# Minibinder design against glycine cleavage system H protein

Target, the H protein of Desulfovibrio subterraneus: MSELTFPDDILYHPEHTWVRIADDNTAVVGITDFAQEQLGEVAFVDLPSAGAAFGAGDEFGTVESIKAVSSLHMPITGTVTEVNEALGSDPSHVNTSPYGEGWMLRISIAPDADRTQLLNGPAYAAQLK

Starting binder: QNPKPPPGFRPLTKEEQERVLARLERRLRALENSEGPGDEEDKRMIRLLRRLIKRLKEYMAQR

The predicted pose of the binder on its target:
Amino acid sequence: MSELTFPDDILYHPEHTWVRIADDNTAVVGITDFAQEQLGEVAFVDLPSAGAAFGAGDEFGTVESIKAVSSLHMPITGTVTEVNEALGSDPSHVNTSPYGEGWMLRISIAPDADRTQLLNGPAYAAQLK
Amino acid sequence: QNPKPPPGFRPLTKEEQERVLARLERRLRALENSEGPGDEEDKRMIRLLRRLIKRLKEYMAQR
Repeated sequence: MSELTFPDDILYHPEHTWVRIADDNTAVVGITDFAQEQLGEVAFVDLPSAGAAFGAGDEFGTVESIKAVSSLHMPITGTVTEVNEALGSDPSHVNTSPYGEGWMLRISIAPDADRTQLLNGPAYAAQLK
Repeated sequence: QNPKPPPGFRPLTKEEQERVLARLERRLRALENSEGPGDEEDKRMIRLLRRLIKRLKEYMAQR
């Protein structure tokens, strides 16, 4: 029996993305362990180009598995600086390492970016009940 | 307050299953044709694609 994990060092969006924000106002974005479990085996991840900008809650891409599809929602307003090109070659990183090798975007954010939608791990986990 | 209908997690339609299958098969053929199996990463990806295609076809056949 496997348990879902929600690390304490990142923040979560109700639409099942996570964000790890660094002190220099860069951040990394991916999908949560819950999201990858709901999708099952991921087949394709379609991500935007570097330079694209999205508001919090905006769709930035899609993920498709052999049984399901999900929109990807930006957890915090930002501009894409890098995408994880490895997911084009091996999307299974999303399943096996959603918070590590399965990262999706690197973004830049404003120092005063609105974080009010973001949840800590316990609050995100409570939402899933 | 204003529940957002999630367009997100939903099952694939029949048409989407066919599209995903075609896309997986196209990628598999591209890897198989790129000067044969080059490195271990290519071999691993071919095994992954074959497994996904097999499981998707099994799922589609149960309809």

All structures and binding outcomes here were predicted by computation, and none was measured.

## The binder's N-terminal loop

In step 1, R10T+E40P performed about as well as the starting binder in silico and was not kept. T10 retained the arginine's backbone hydrogen bond to target V69, which needs no particular side chain, but lost its packing there. Position 40 had no lasting target contact either way. Binder G8 gained a hydrogen bond to target S70, and binder F9 reached target F34.

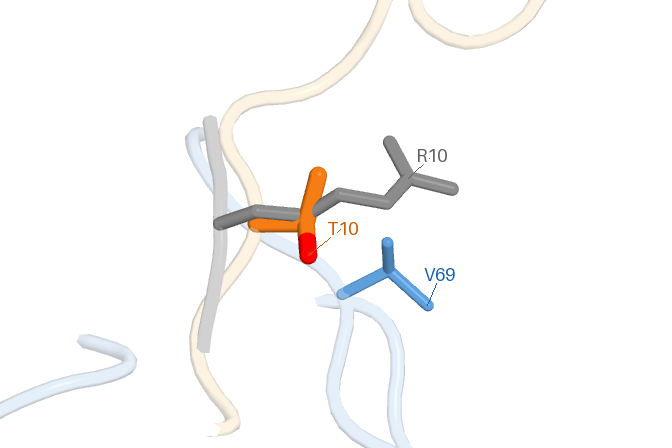
R10T beside target V69, with the old side chain gray, the new one orange and target residues blue. In every panel, a dashed line is a polar contact in that particular model; only those that persist from model to model count as bonds in the text.

## The helices and their flanking loop

R44K+L52Y+L56P, step 2, was predicted to bind far worse and yielded no reliable binding mode. Binder R44 had formed a salt bridge with target D90, and both leucines had rested against target I66. Proline may have disrupted helix 2, though the mutations could not be separated.

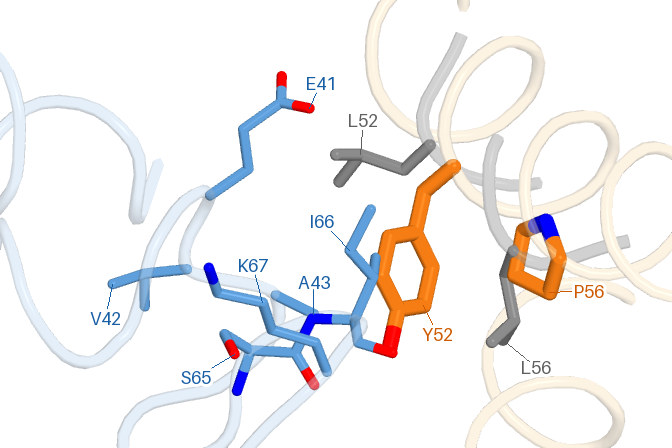
L52Y and L56P laid onto the earlier pose, near target E41, I66 and K67.

Step 3, R19M+L24F+L48H, also underperformed heavily in silico, leaving the binder's placement uncertain. Methionine could not replace R19's salt bridge to target E64, and phenylalanine may have crowded the spot where L24 met target F44. L48 had only grazed target D90 and S92.

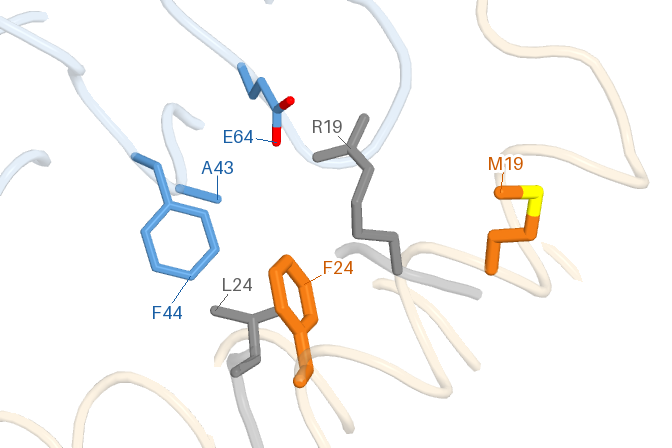
L24F and R19M with target A43, F44 and E64.

In step 4, R55Y+L56E was far inferior by the score, and no dependable complex emerged. R55 had paired with target E41 and, like L56, lain against target I66. Putting a carboxylate beside that hydrophobic side chain was plausibly costly.

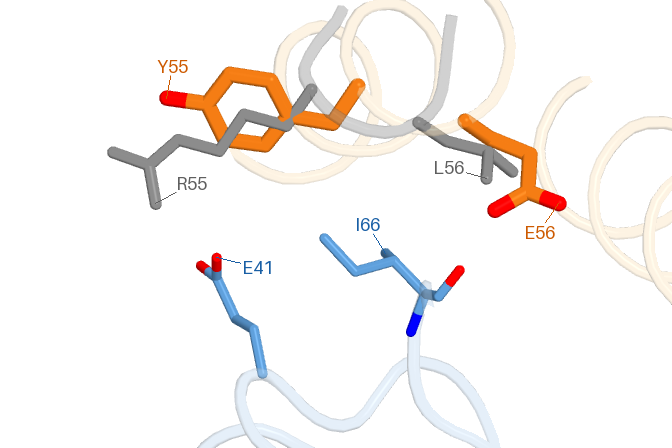
R55Y and L56E with target E41 and I66.

P11G+R51M, step 5, was predicted to destabilize the complex severely, with no convincing docked structure. Binder R51 could no longer form its salt bridge to target E41. P11 had merely brushed target K67 and A68, but glycine may have loosened the binder's loop.

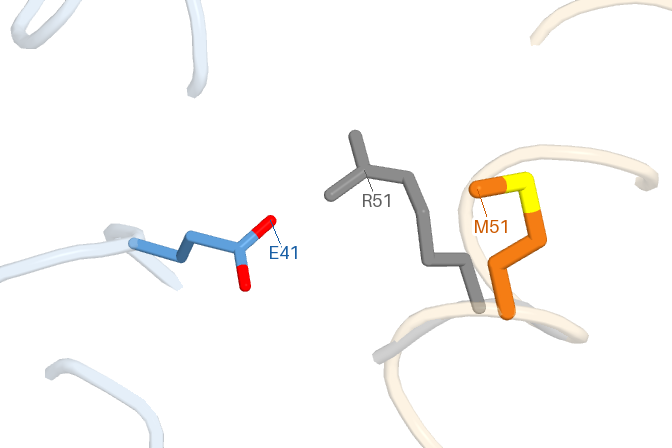
R51M laid onto the earlier pose, beside target E41.

Step 6, R10W+R55K+L56I, was predicted to bind much worse, again without a trustworthy placement. Lysine kept the charge that had faced target E41, and isoleucine kept a hydrocarbon for target I66, so shape may have mattered. Isoleucine favors helices less than leucine does, and tryptophan added bulk where R10 had met target V69.

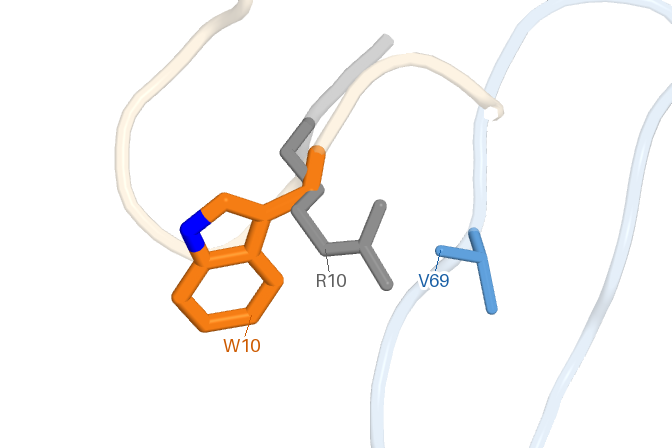
R10W next to target V69.

V20Y+R51H underperformed by a wide margin in silico in step 7. V20 had contacted target F44, whereas tyrosine spread across A43, F44 and E64 to I66, hydrogen bonding to the S65 backbone. H51 traded the salt bridge with target E41 for a hydrogen bond and packing. Binder R19 lost target E64 and binder F9 lost target H16, suggesting that the added contacts displaced existing ones.

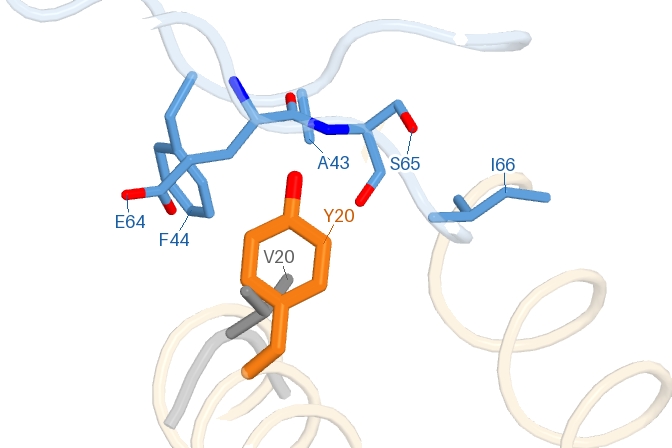
V20Y among target A43, F44, E64, S65 and I66.

In step 8, M45H+L52N was inferior by the score. H45 hydrogen bonded to target D90 but gave up methionine's contact with S89. N52 still touched target I66 but no longer E41. Although binder P6 gained target Q38, polar side chains may have suited these packing positions poorly.

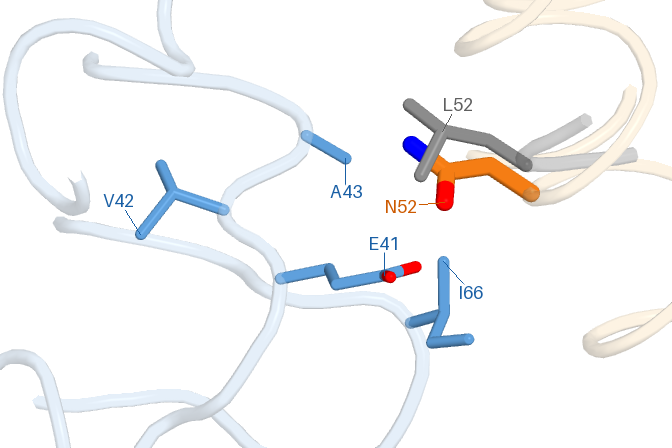
L52N with target E41, V42, A43 and I66.

Step 9, L24E+R55L, was predicted to destabilize the complex greatly. E24 left target F44 and only skimmed A43, probably a poor exchange for leucine against an aromatic ring. L55 still lay against target E41 and I66, without the salt bridge. Binder R23 also lost target D46, and binder F9 lost target H16.

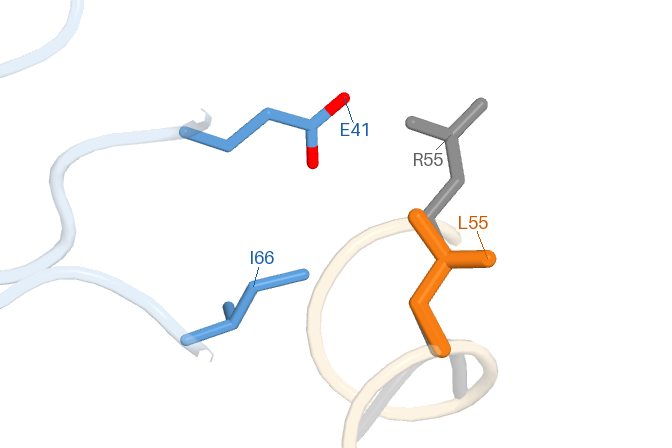
R55L beside target E41 and I66.

## Around target F44 and D46

R23M+E41R, step 10, was predicted to bind worse. M23 stayed on target F44 but forfeited the salt bridges to D46 and E64. That loss apparently outweighed both the removal of binder E41's like charge near target D90 and a new contact between binder P6 and target F34. R41 found no stable partner.

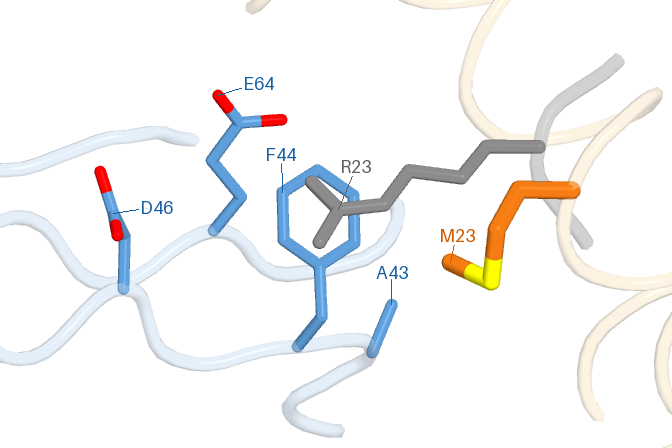
R23M with target A43, F44, D46 and E64.

In step 11, R23N+L48F underperformed in silico. The short asparagine lost the same salt bridges and hardly reached target F44. F48 settled against target S92, but binder F9, L24 and M45 lost target H16, F44 and S89, respectively. Both replacements of R23 were consistent with a need for a long, positive side chain.

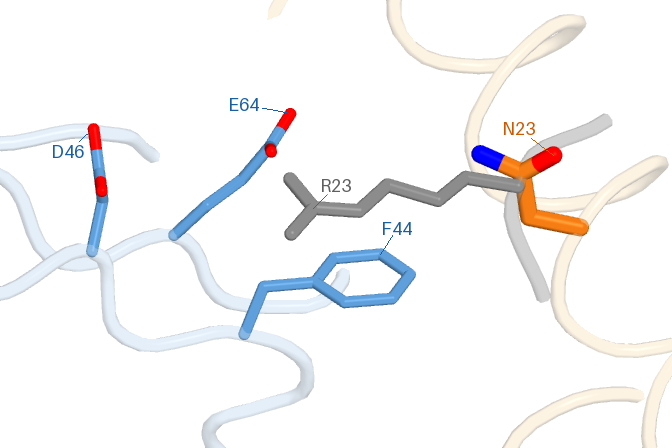
R23N with target F44, D46 and E64.

## The loop along target Q38 to S70

Step 12, P5L+R10T, outperformed the starting binder in silico and became the baseline. L5 lightly touched target Q38 and A68, where proline had made no persistent contact, and T10 kept the backbone bond to V69. Binder P6 gained target F34 and Q38, and binder G8 bonded to target S70. R10T had been neutral alongside E40P, hinting that P5L helped seat the loop, although it was never tested alone.

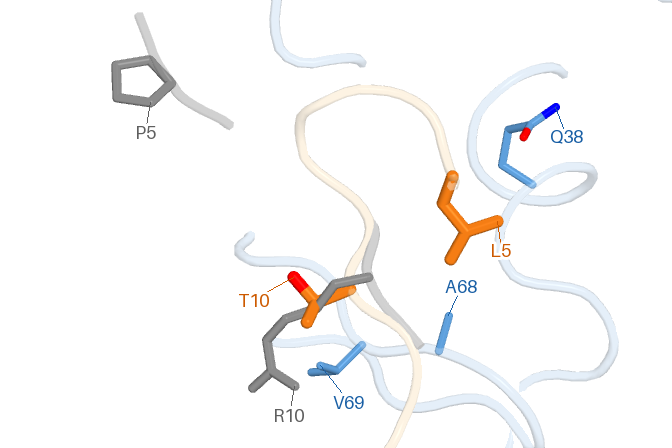
R10T and P5L with target Q38, A68 and V69.

L5Y+P11L+Y59F was inferior to this baseline by the score in step 13. Y5 made no lasting contact, L11 grazed target K67 and A68 as proline had, and F59 moved from target K67 to I66. Binder P6 came away from target F34 and Q38, so a less snug loop was a plausible cause.

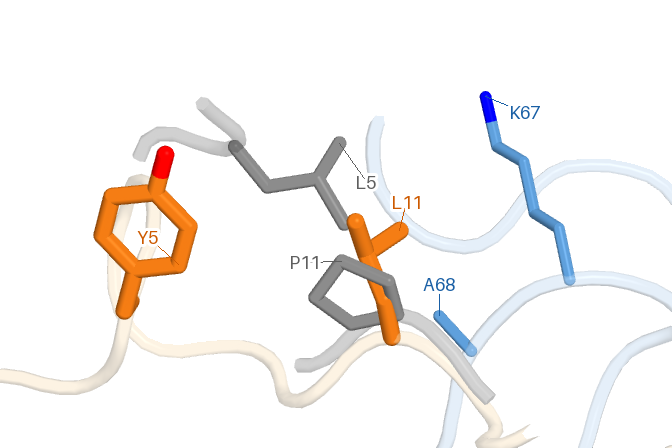
L5Y and P11L near target K67 and A68, with the old binder laid onto the new pose.

## The helical face and its margins

In step 14, M45L+R55D was predicted to stabilize the complex and was carried forward. L45 covered target S89 and D90 as methionine had. D55 replaced the salt bridge to target E41 with a nearby like charge, and binder L52 lost target I66. These contacts did not explain the gain. They did show that R55's bridge was dispensable here, so the earlier losses involving position 55 may have come from the accompanying mutations.

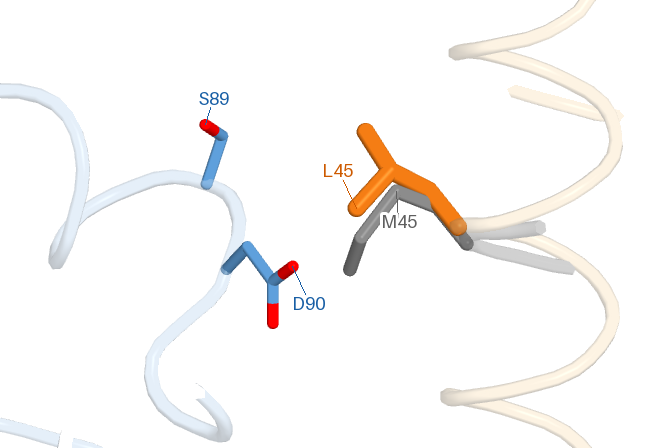
M45L against target S89 and D90.

Step 15, P6A+V20I+Y59E, was superior by the score and became the baseline. P6 had been resting on target Q38, while A6 made a backbone hydrogen bond to it and packed against F34. I20 kept target F44 and added E64, a modest enlargement that may have fitted where tyrosine had been too bulky. E59 weakened the contact with target K67, and binder L52 regained target I66. No mutation could be credited individually.

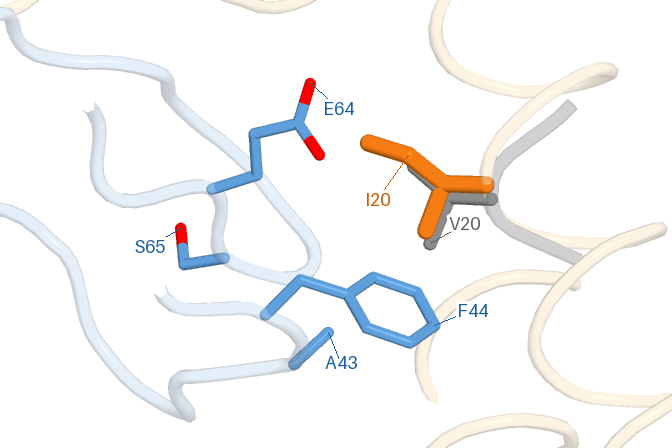
V20I with target A43, F44, E64 and S65.

## Outside the contact surface

N2A+S34A, step 16, left predicted binding essentially unchanged and was not adopted. Neither binder position engaged the target consistently before or after, which probably explained the tie.

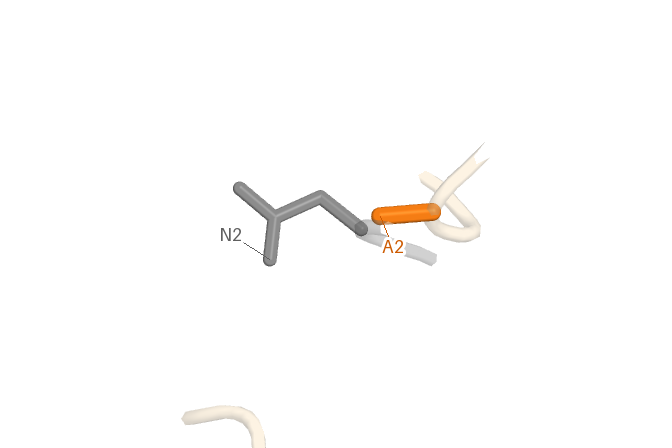
N2A, with no target residue close enough to draw.

In step 17, E25R+L49T was level with the baseline by the score and was set aside. Neither position held a target contact in either form. Binder R27 gained a hydrogen bond to the backbone of target A43, while binder L52 lost target I66.

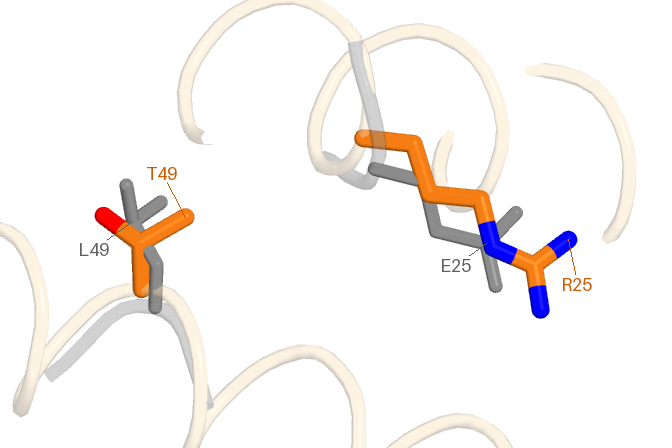
E25R and L49T, with no target residue close enough to draw.

## What the predictions favored

The best design came from step 15 and carried P5L+P6A+R10T+V20I+M45L+R55D+Y59E. It was predicted to bind far better than the starting binder, with a confidently modelled interface.

Final binder: QNPKLAPGFTPLTKEEQERILARLERRLRALENSEGPGDEEDKRLIRLLRRLIKDLKEEMAQR

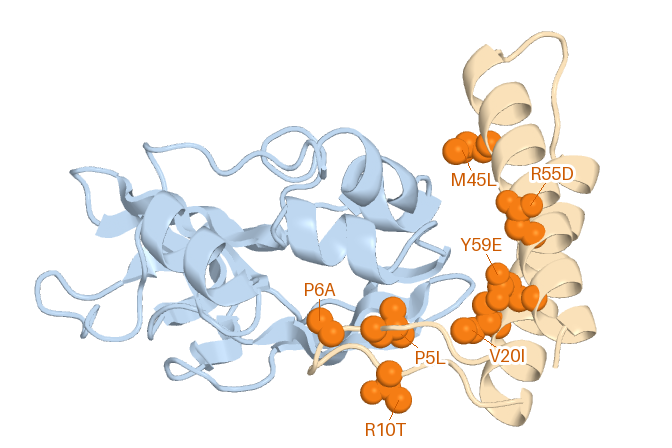
The final complex, with the target pale blue, the binder pale orange and side chains that differ from the start as orange spheres.

The predictions favored a close-fitting loop, with backbone hydrogen bonds from binder A6, G8, T10 and L12 to target Q38, S70, V69 and K67, respectively. Binder F9 set an aromatic ring among target H16, A35, Q38, L39 and S70, and L12 covered target I66 to V69, though neither was varied.

On the helices, they favored medium-sized aliphatic side chains: binder I20 and L24 on target F44, L52 and L56 on target I66, and L45 and L48 against target S89, D90 and S92. Arginines complemented the target's acids, with binder R19 at E64, R23 at D46, R44 at D90 and R51 at E41. Position 55 did not need a positive charge.

Combinations that removed those arginines, put aromatics at binder positions 20 or 24, or placed polar residues or proline at the aliphatic sites were disfavored. Because mutations came in groups, these preferences remained inferences, and extra contacts alone did not ensure better predicted binding.